Interviewer: The target is an alkyl sulfatase C-terminal domain-containing protein from a Euryarchaeota archaeon, and the binder is a nanobody.

The target sequence, possibly a single domain, is: MEIGEELRRTIEKFVGEVNNNERVQKLIRKWSSVVNIWGRDIDEGYILEVQNGKVISVRKAASKDDATVKVIGDTATLIRMFNGKEKIAHLYLDGVIETYGSERDQIVLDAIARLLWS

The starting nanobody is: QVQLQESGGGLVQAGGSLRLSCAASGSTSDIFRMGWYRQAPGKLRELVAAIYNDGTTLYADSVKGRFTISRDNAKNTVYLQMNSLKAEDTAVYYCNAYAFEDDGLEEYWGQGTQVTVSS

A model of the two together, with the target as the first chain:
């Protein structure tokens, strides 16, 4: 619960940053997706529902397969990543996290992170 | 709008090297990522290498250690140095760019350049 609660808080903070950042909002205003952020070490994750650039809900995922777009990793890694302390592309390349879904959706997620923390 | 022009393809012996170039023109200040994909006959197009505007690079497992992607920001040009070429590297190589446009992230492709590796 402690690290899972930290993940939830990290994700909600990230969502607030996405929804309130003008550059990100301009980038993703036509983007709609459902993204599962899954901590594999605790079997717990969160679904972000995005409609036309806005994250309109965050809910606990029923399983790692609760969405086709997924970012799967150890919870501590995900917390650092969604706080801007790790680069998604490097973590994926090194096999530290797994990313699934269309290539465009994965590139959009990476672009959001780079706009927020560059 | 971004336009991409590939060059440097050709015929080369196995074990040889080639350097591909991709020059970007137009609204190039908004380019977020450039990269190279390849497509062999009867196969799906696959990512070979990519470089982000912060210098982060990605490589397909099949080319790691043999191919190097780099960028000359002054010329808005991306290079793919391909060393130790193998017959399986034979494909049409396409330059690709993603750019931040007013209405979202846009995708651009070049026309492709043929690379043929003979034994």
């Amino acid at each position: 619960m402690e690290i899972g609660e930290e993940l939830r808080r990290t994700i909600e903070k990230f969502v607030g940053e996405v929804n309130n950042n003008e550059r990100v909002q301009k980038l993703i205003r036509k983007w709609s997706s459902v993204v599962n952020i899954w901590g594999r070490d605790i079997d717990e994750g969160y679904i972000l529902e995005v409609q036309n650039g806005k994250v309109i809900s965050v809910r606990k995922a029923a399983s790692k397969d609760d969405a086709t777009v997924k970012v799967i990793g150890d919870t501590a890694t995900l917390i650092r990543m969604f706080n801007g302390k790790e680069k998604i592309a490097h973590l994926y390349l090194d096999g530290v996290i797994e990313t699934y879904g269309s290539e465009r959706d994965q590139i959009v997620l990476d672009a959001i992170a780079r706009l927020l923390w560059s | 709008q971004v336009q991409l022009q590939e060059s440097g393809g050709g015929l080369v012996q196995a074990g040889g090297s080639l350097r591909l170039s991709c020059a970007a023109s137009g609204s190039t200040s908004d380019i977020f990522r450039m990269g190279w994909y390849r497509q062999a006959p009867g196969k799906l197009r696959e990512l070979v290498a990519a470089i982000y505007n912060d210098g982060t690079t990605l490589y397909a497992d099949s080319v790691k250690g043999r191919f190097t992607i780099s960028r000359d920001n002054a010329k808005n040009t991306v290079y793919l140095q391909m060393n130790s070429l193998k017959a399986e590297d034979t494909a049409v190589y396409y330059c690709n760019a993603y750019a931040f446009e007013d209405d979202g992230l846009e995708e651009y492709w070049g026309q492709g350049t043929q690379v043929t590796v003979s034994s």

What is the site like?

Designer: It is mostly helical. Nonpolar target residues L27, L93, I107 and A111 lie among charged ones such as K87, D94, D110 and R114. Numbering is sequential along each chain, without an antibody scheme. All structures and binding effects here are computed, not measured, and reflect a prediction model's assessment of the interface.

Interviewer: What does T56D+L58W do in the binder's CDR2 loop?

Designer: It is predicted to strengthen binding greatly and becomes the baseline. T56 only grazes the target, whereas D56 forms salt bridges with target K87 and R114 and a hydrogen bond to H90. W58 keeps target L93, trades A89 for H90 and hydrogen-bonds to D94. An acid plausibly suits this basic patch, though the changes share the credit.

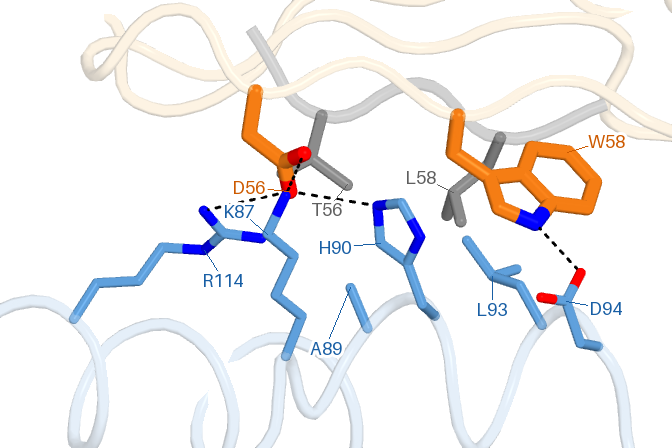
T56D+L58W is shown with old side chains gray, new ones orange, and target residues, including K87, H90, D94 and R114, blue. Each close-up shows one of several predicted models, with close polar atoms joined by dashes; a bond that most other predictions lack is treated as absent in the text.

Interviewer: And Y52D+D54N in CDR2, with Y98L in CDR3?

Designer: Predicted binding is much weaker. In the baseline, Y52 rests against target A89 and R114, D54 pairs with R114, and Y98 meets target I107. The mutant has no reliable pose, so losing those contacts is only a possible explanation.

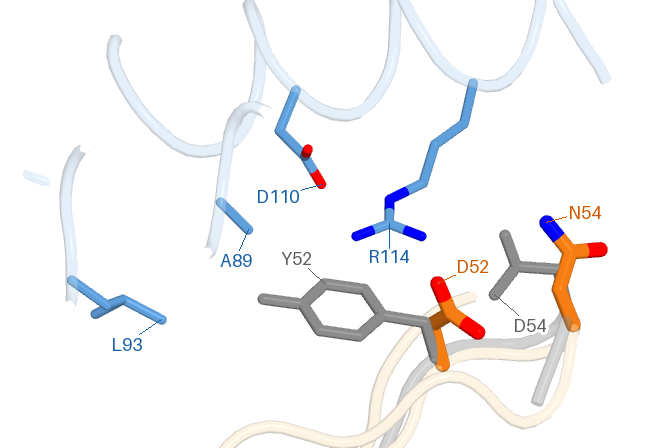
Y52D+D54N is overlaid on the earlier pose near target A89, D110 and R114.

Interviewer: What about Y52N+D56Y?

Designer: It scores far below the baseline and cannot be placed confidently. It removes both a ring and a negative charge that engage target R114, and either loss could matter.

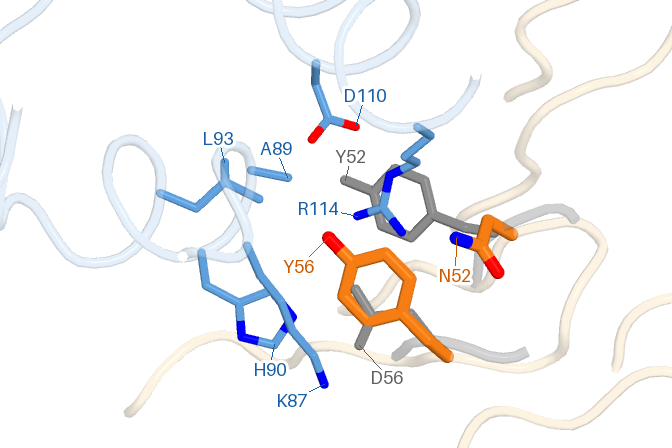
Y52N+D56Y is overlaid on the earlier pose beside target K87, H90 and R114.

Interviewer: How does W58I+D102E fare?

Designer: Computed binding goes up, making this the baseline. I58 gives up tryptophan's hydrogen bond to target D94 but adds A89 to its contacts with H90 and L93. Binder K64 now pairs with D94, and binder Y52 hydrogen-bonds to target D110. CDR3 position 102 stays peripheral. The smaller isoleucine may fit better, though its effect is not isolated.

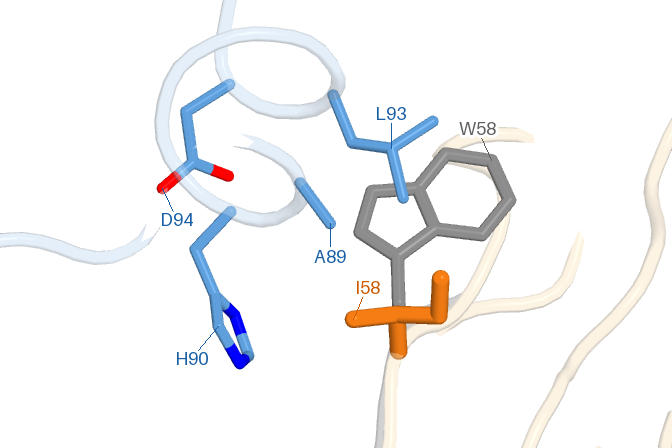
W58I appears beside target A89, H90, L93 and D94.

Interviewer: What happens with R33K+L105I, in CDR1 and CDR3?

Designer: It is predicted to destabilize the complex. R33 only brushes target I107, while K33 gains a salt bridge to target D110. However, I105 loses leucine's contact with I107, and binder Y37 lets go of target E103. Those losses may outweigh the new bridge.

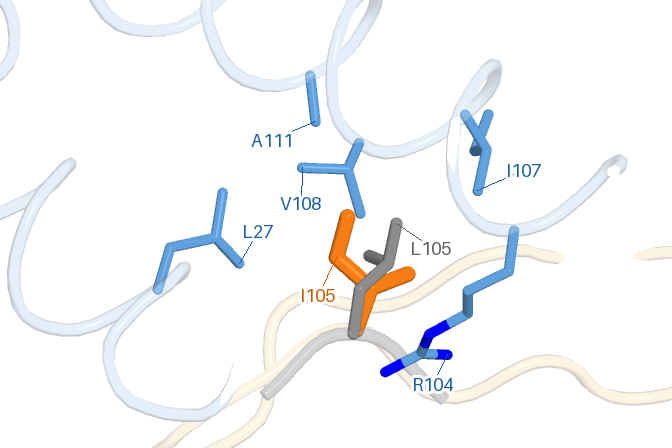
L105I is drawn with target L27, R104, I107 and V108.

Interviewer: And Y52L+F100Y?

Designer: Computed binding goes down sharply. L52 still touches target R114 but cannot supply tyrosine's hydrogen bond to D110. In CDR3, Y100 keeps target L27 but loses A111 and L115, perhaps because a hydroxyl suits that nonpolar surface poorly.

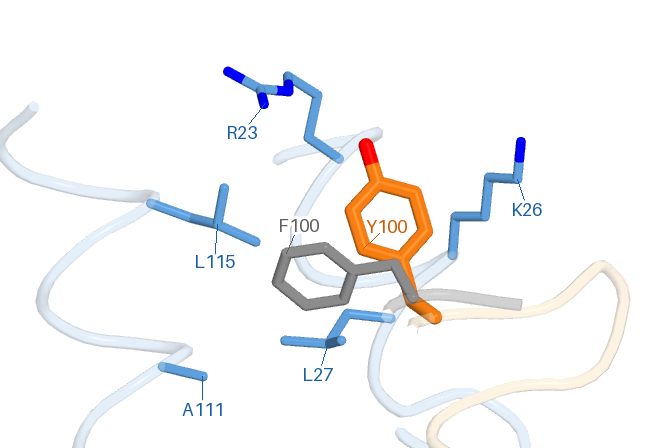
F100Y appears near target L27, A111 and L115.

Interviewer: What does I58F+Y59L+Y98I do?

Designer: This mutant scores far below the baseline. F58 retains target L93 but loses A89 and H90, suggesting a poorer shape match, and binder Y52 disengages from target D110. Position 59 has little contact to lose, and I98 still meets target I107.

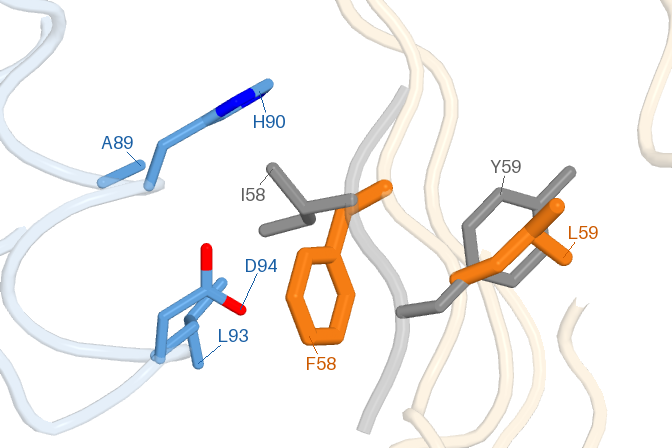
I58F+Y59L is shown with target A89, H90 and L93.

Interviewer: How about F32V+I58Q?

Designer: It is predicted to weaken binding greatly. F32, in CDR1, lies against target A111 and R114, while the shorter valine makes no lasting contact. Polar Q58 keeps only target L93. Reduced packing at both positions is a plausible cause.

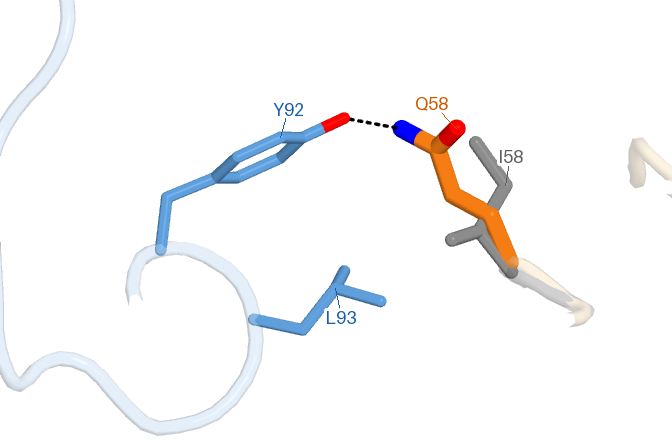
I58Q appears near target Y92 and L93, with the old binder overlaid on the new pose.

Interviewer: And D56E+Y59F?

Designer: Predicted binding is weaker. E56 preserves aspartate's bonds to target K87, H90 and R114, and position 59 remains marginal. But the backbone of binder T57 loses its hydrogen bond to H90, so the longer acid may shift the loop.

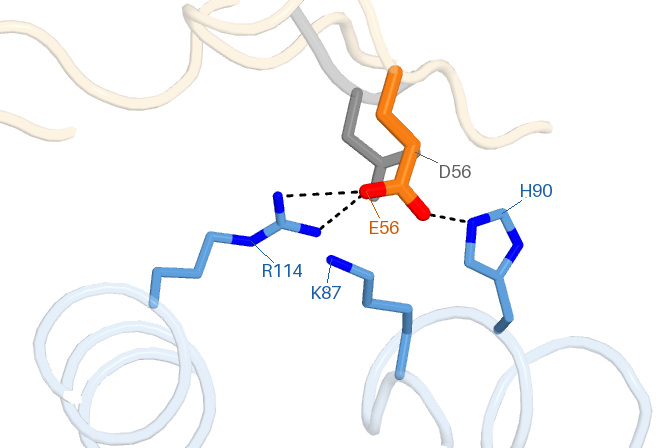
D56E is drawn with target K87, H90 and R114.

Interviewer: What comes of Y52D+D56Y+I58L?

Designer: Computed binding drops steeply, and no dependable pose emerges. The changes remove the hydroxyl that bonds to target D110 and the acid that pairs with K87 and R114. Leucine's own effect cannot be separated.

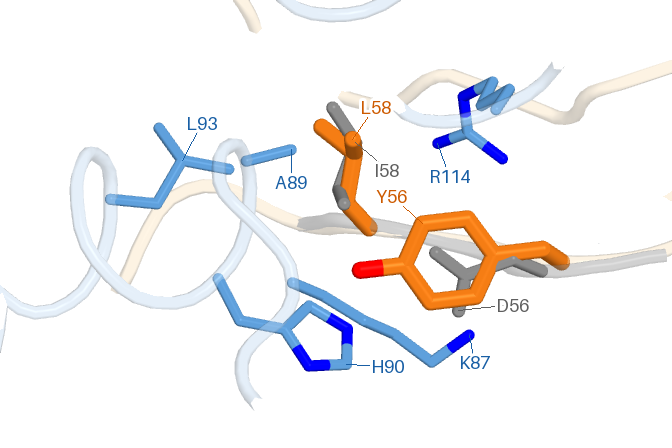
D56Y+I58L appears with target K87, H90, L93 and R114.

Interviewer: What about F32Y+I58V?

Designer: It scores below the baseline. Y32 keeps phenylalanine's packing and adds hydrogen bonds to target D110 and R114, while V58 keeps isoleucine's partners. Yet binder Y52 loses D110, and binder T57 loses its bond to target H90. The tyrosines may compete for D110.

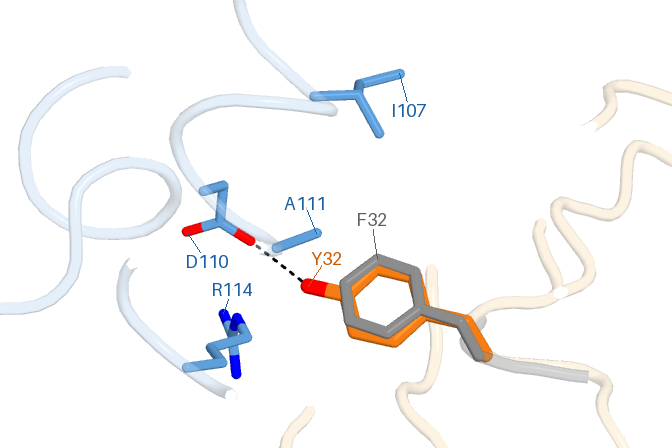
F32Y is shown beside target D110, A111 and R114.

Interviewer: And S29D+R33V+Y98W?

Designer: It is predicted to stabilize the complex and becomes the baseline. W98 keeps tyrosine's contact with target I107 and also reaches R104. In CDR1, position 29 still has no steady partner, and 33 only skims I107. The broader ring may explain the gain, but the other changes could contribute, since both alter charge.

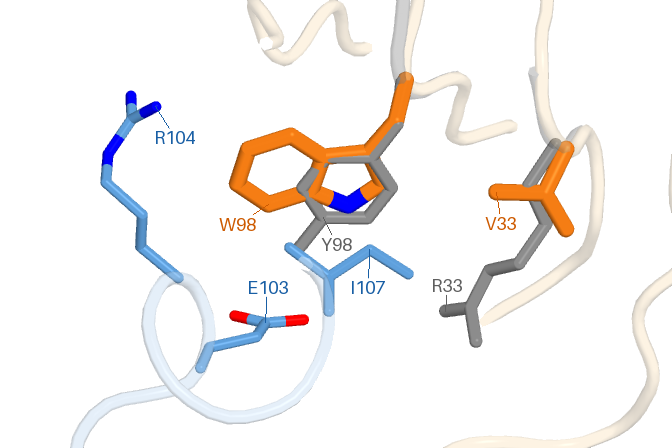
Y98W+R33V appears near target E103, R104 and I107.

Interviewer: How does Y52D+W98H do?

Designer: Predicted binding is far weaker, with no trustworthy pose. Aspartate would put a negative charge near target D110, where tyrosine makes a hydrogen bond. Histidine would offer target R104 and I107 less surface than tryptophan does.

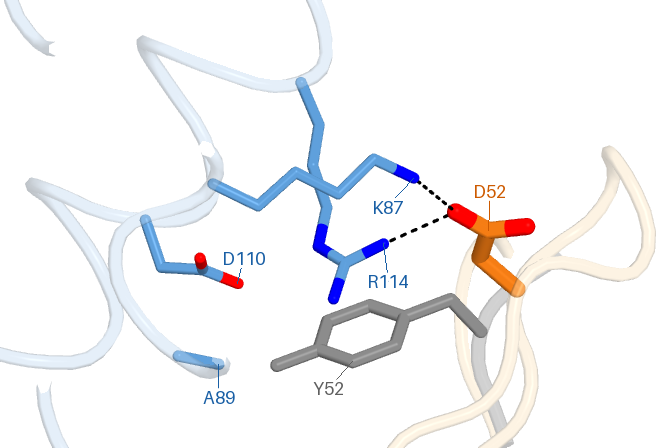
Y52D is drawn with target K87, A89, D110 and R114.

Interviewer: What about F32I+D54G?

Designer: It scores far below the baseline. I32 keeps target I107 but exchanges A111 and R114 for L27 and V108. G54 loses the salt bridge to target R114 and instead grazes R23 and L115, suggesting that the binder has shifted.

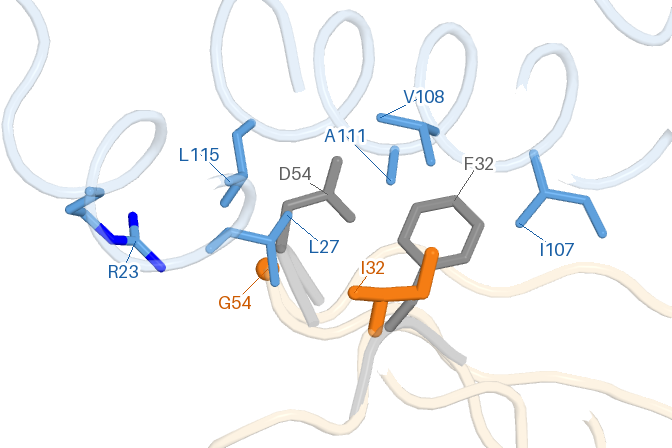
F32I+D54G appears near target L27, I107 and V108, with the old binder overlaid on the new pose.

Interviewer: And D56E+Y59I?

Designer: Computed binding goes down a long way. E56 keeps aspartate's partners and even adds a salt bridge to target K87, while position 59 still only brushes target L93. Between them, binder I58 loses target A89 and H90, so the harm may come indirectly through loop shape.

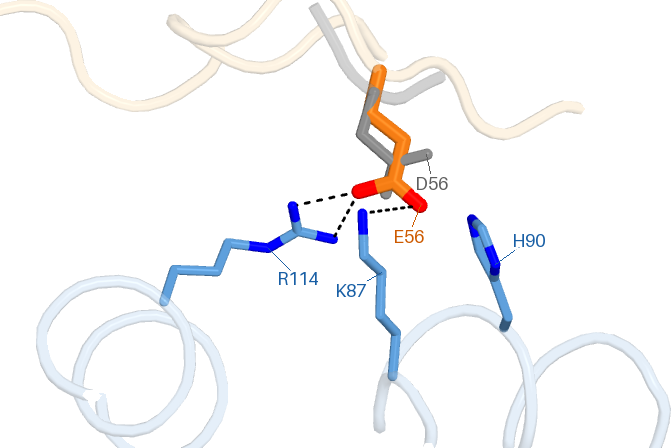
D56E is shown beside target K87, H90 and R114.

Interviewer: What does F32W+Y59R do?

Designer: It is predicted to destabilize the complex greatly. W32 adds target D110 to phenylalanine's contacts, and R59 stays peripheral. Binder D54 loses its salt bridge to target R114, but binder D56 gains one to target K87. The contacts do not readily explain so large a drop.

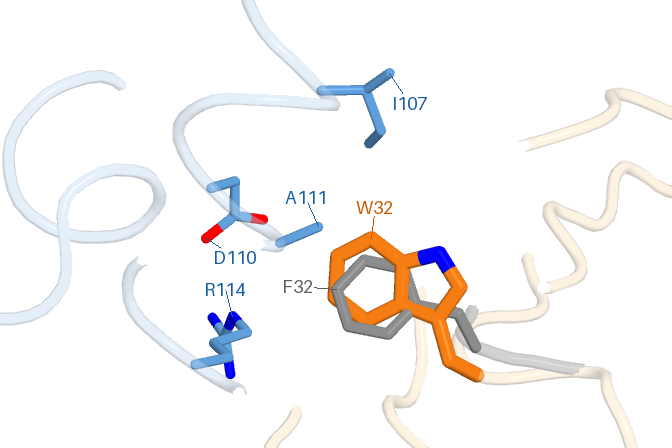
F32W appears with target I107, D110, A111 and R114.

Interviewer: Which design comes out best?

Designer: The one carrying S29D+R33V+T56D+L58I+Y98W+D102E. Its predicted binding is much stronger than the starting nanobody's, and its interface is modelled with confidence.

Its sequence is: QVQLQESGGGLVQAGGSLRLSCAASGSTDDIFVMGWYRQAPGKLRELVAAIYNDGDTIYADSVKGRFTISRDNAKNTVYLQMNSLKAEDTAVYYCNAWAFEEDGLEEYWGQGTQVTVSS

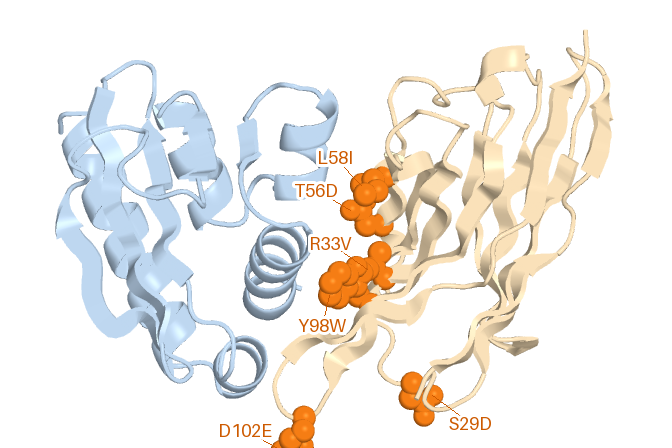
The whole complex shows the target in pale blue, the binder in pale orange, and side chains that differ from the start as orange spheres.

Interviewer: So what does this target want from a binder?

Designer: The predictions favor a CDR2 with aspartates at 54 and 56 facing the target's K87, H90 and R114 patch. They also favor tyrosine at 52, whose ring and hydroxyl suit target R114 and D110, and isoleucine at 58 against target A89, H90 and L93. Over the surface around target L27, I107 and A111, they favor nonpolar bulk from binder F32, W98, F100 and L105.

Mutants that replace Y52 or F32, remove the acid at 54 or 56, or lengthen it at 56 all score lower. Each carries other changes too, so these preferences are inferences. The predictions also argue against adding a hydrogen bond or salt bridge at the expense of neighboring contacts.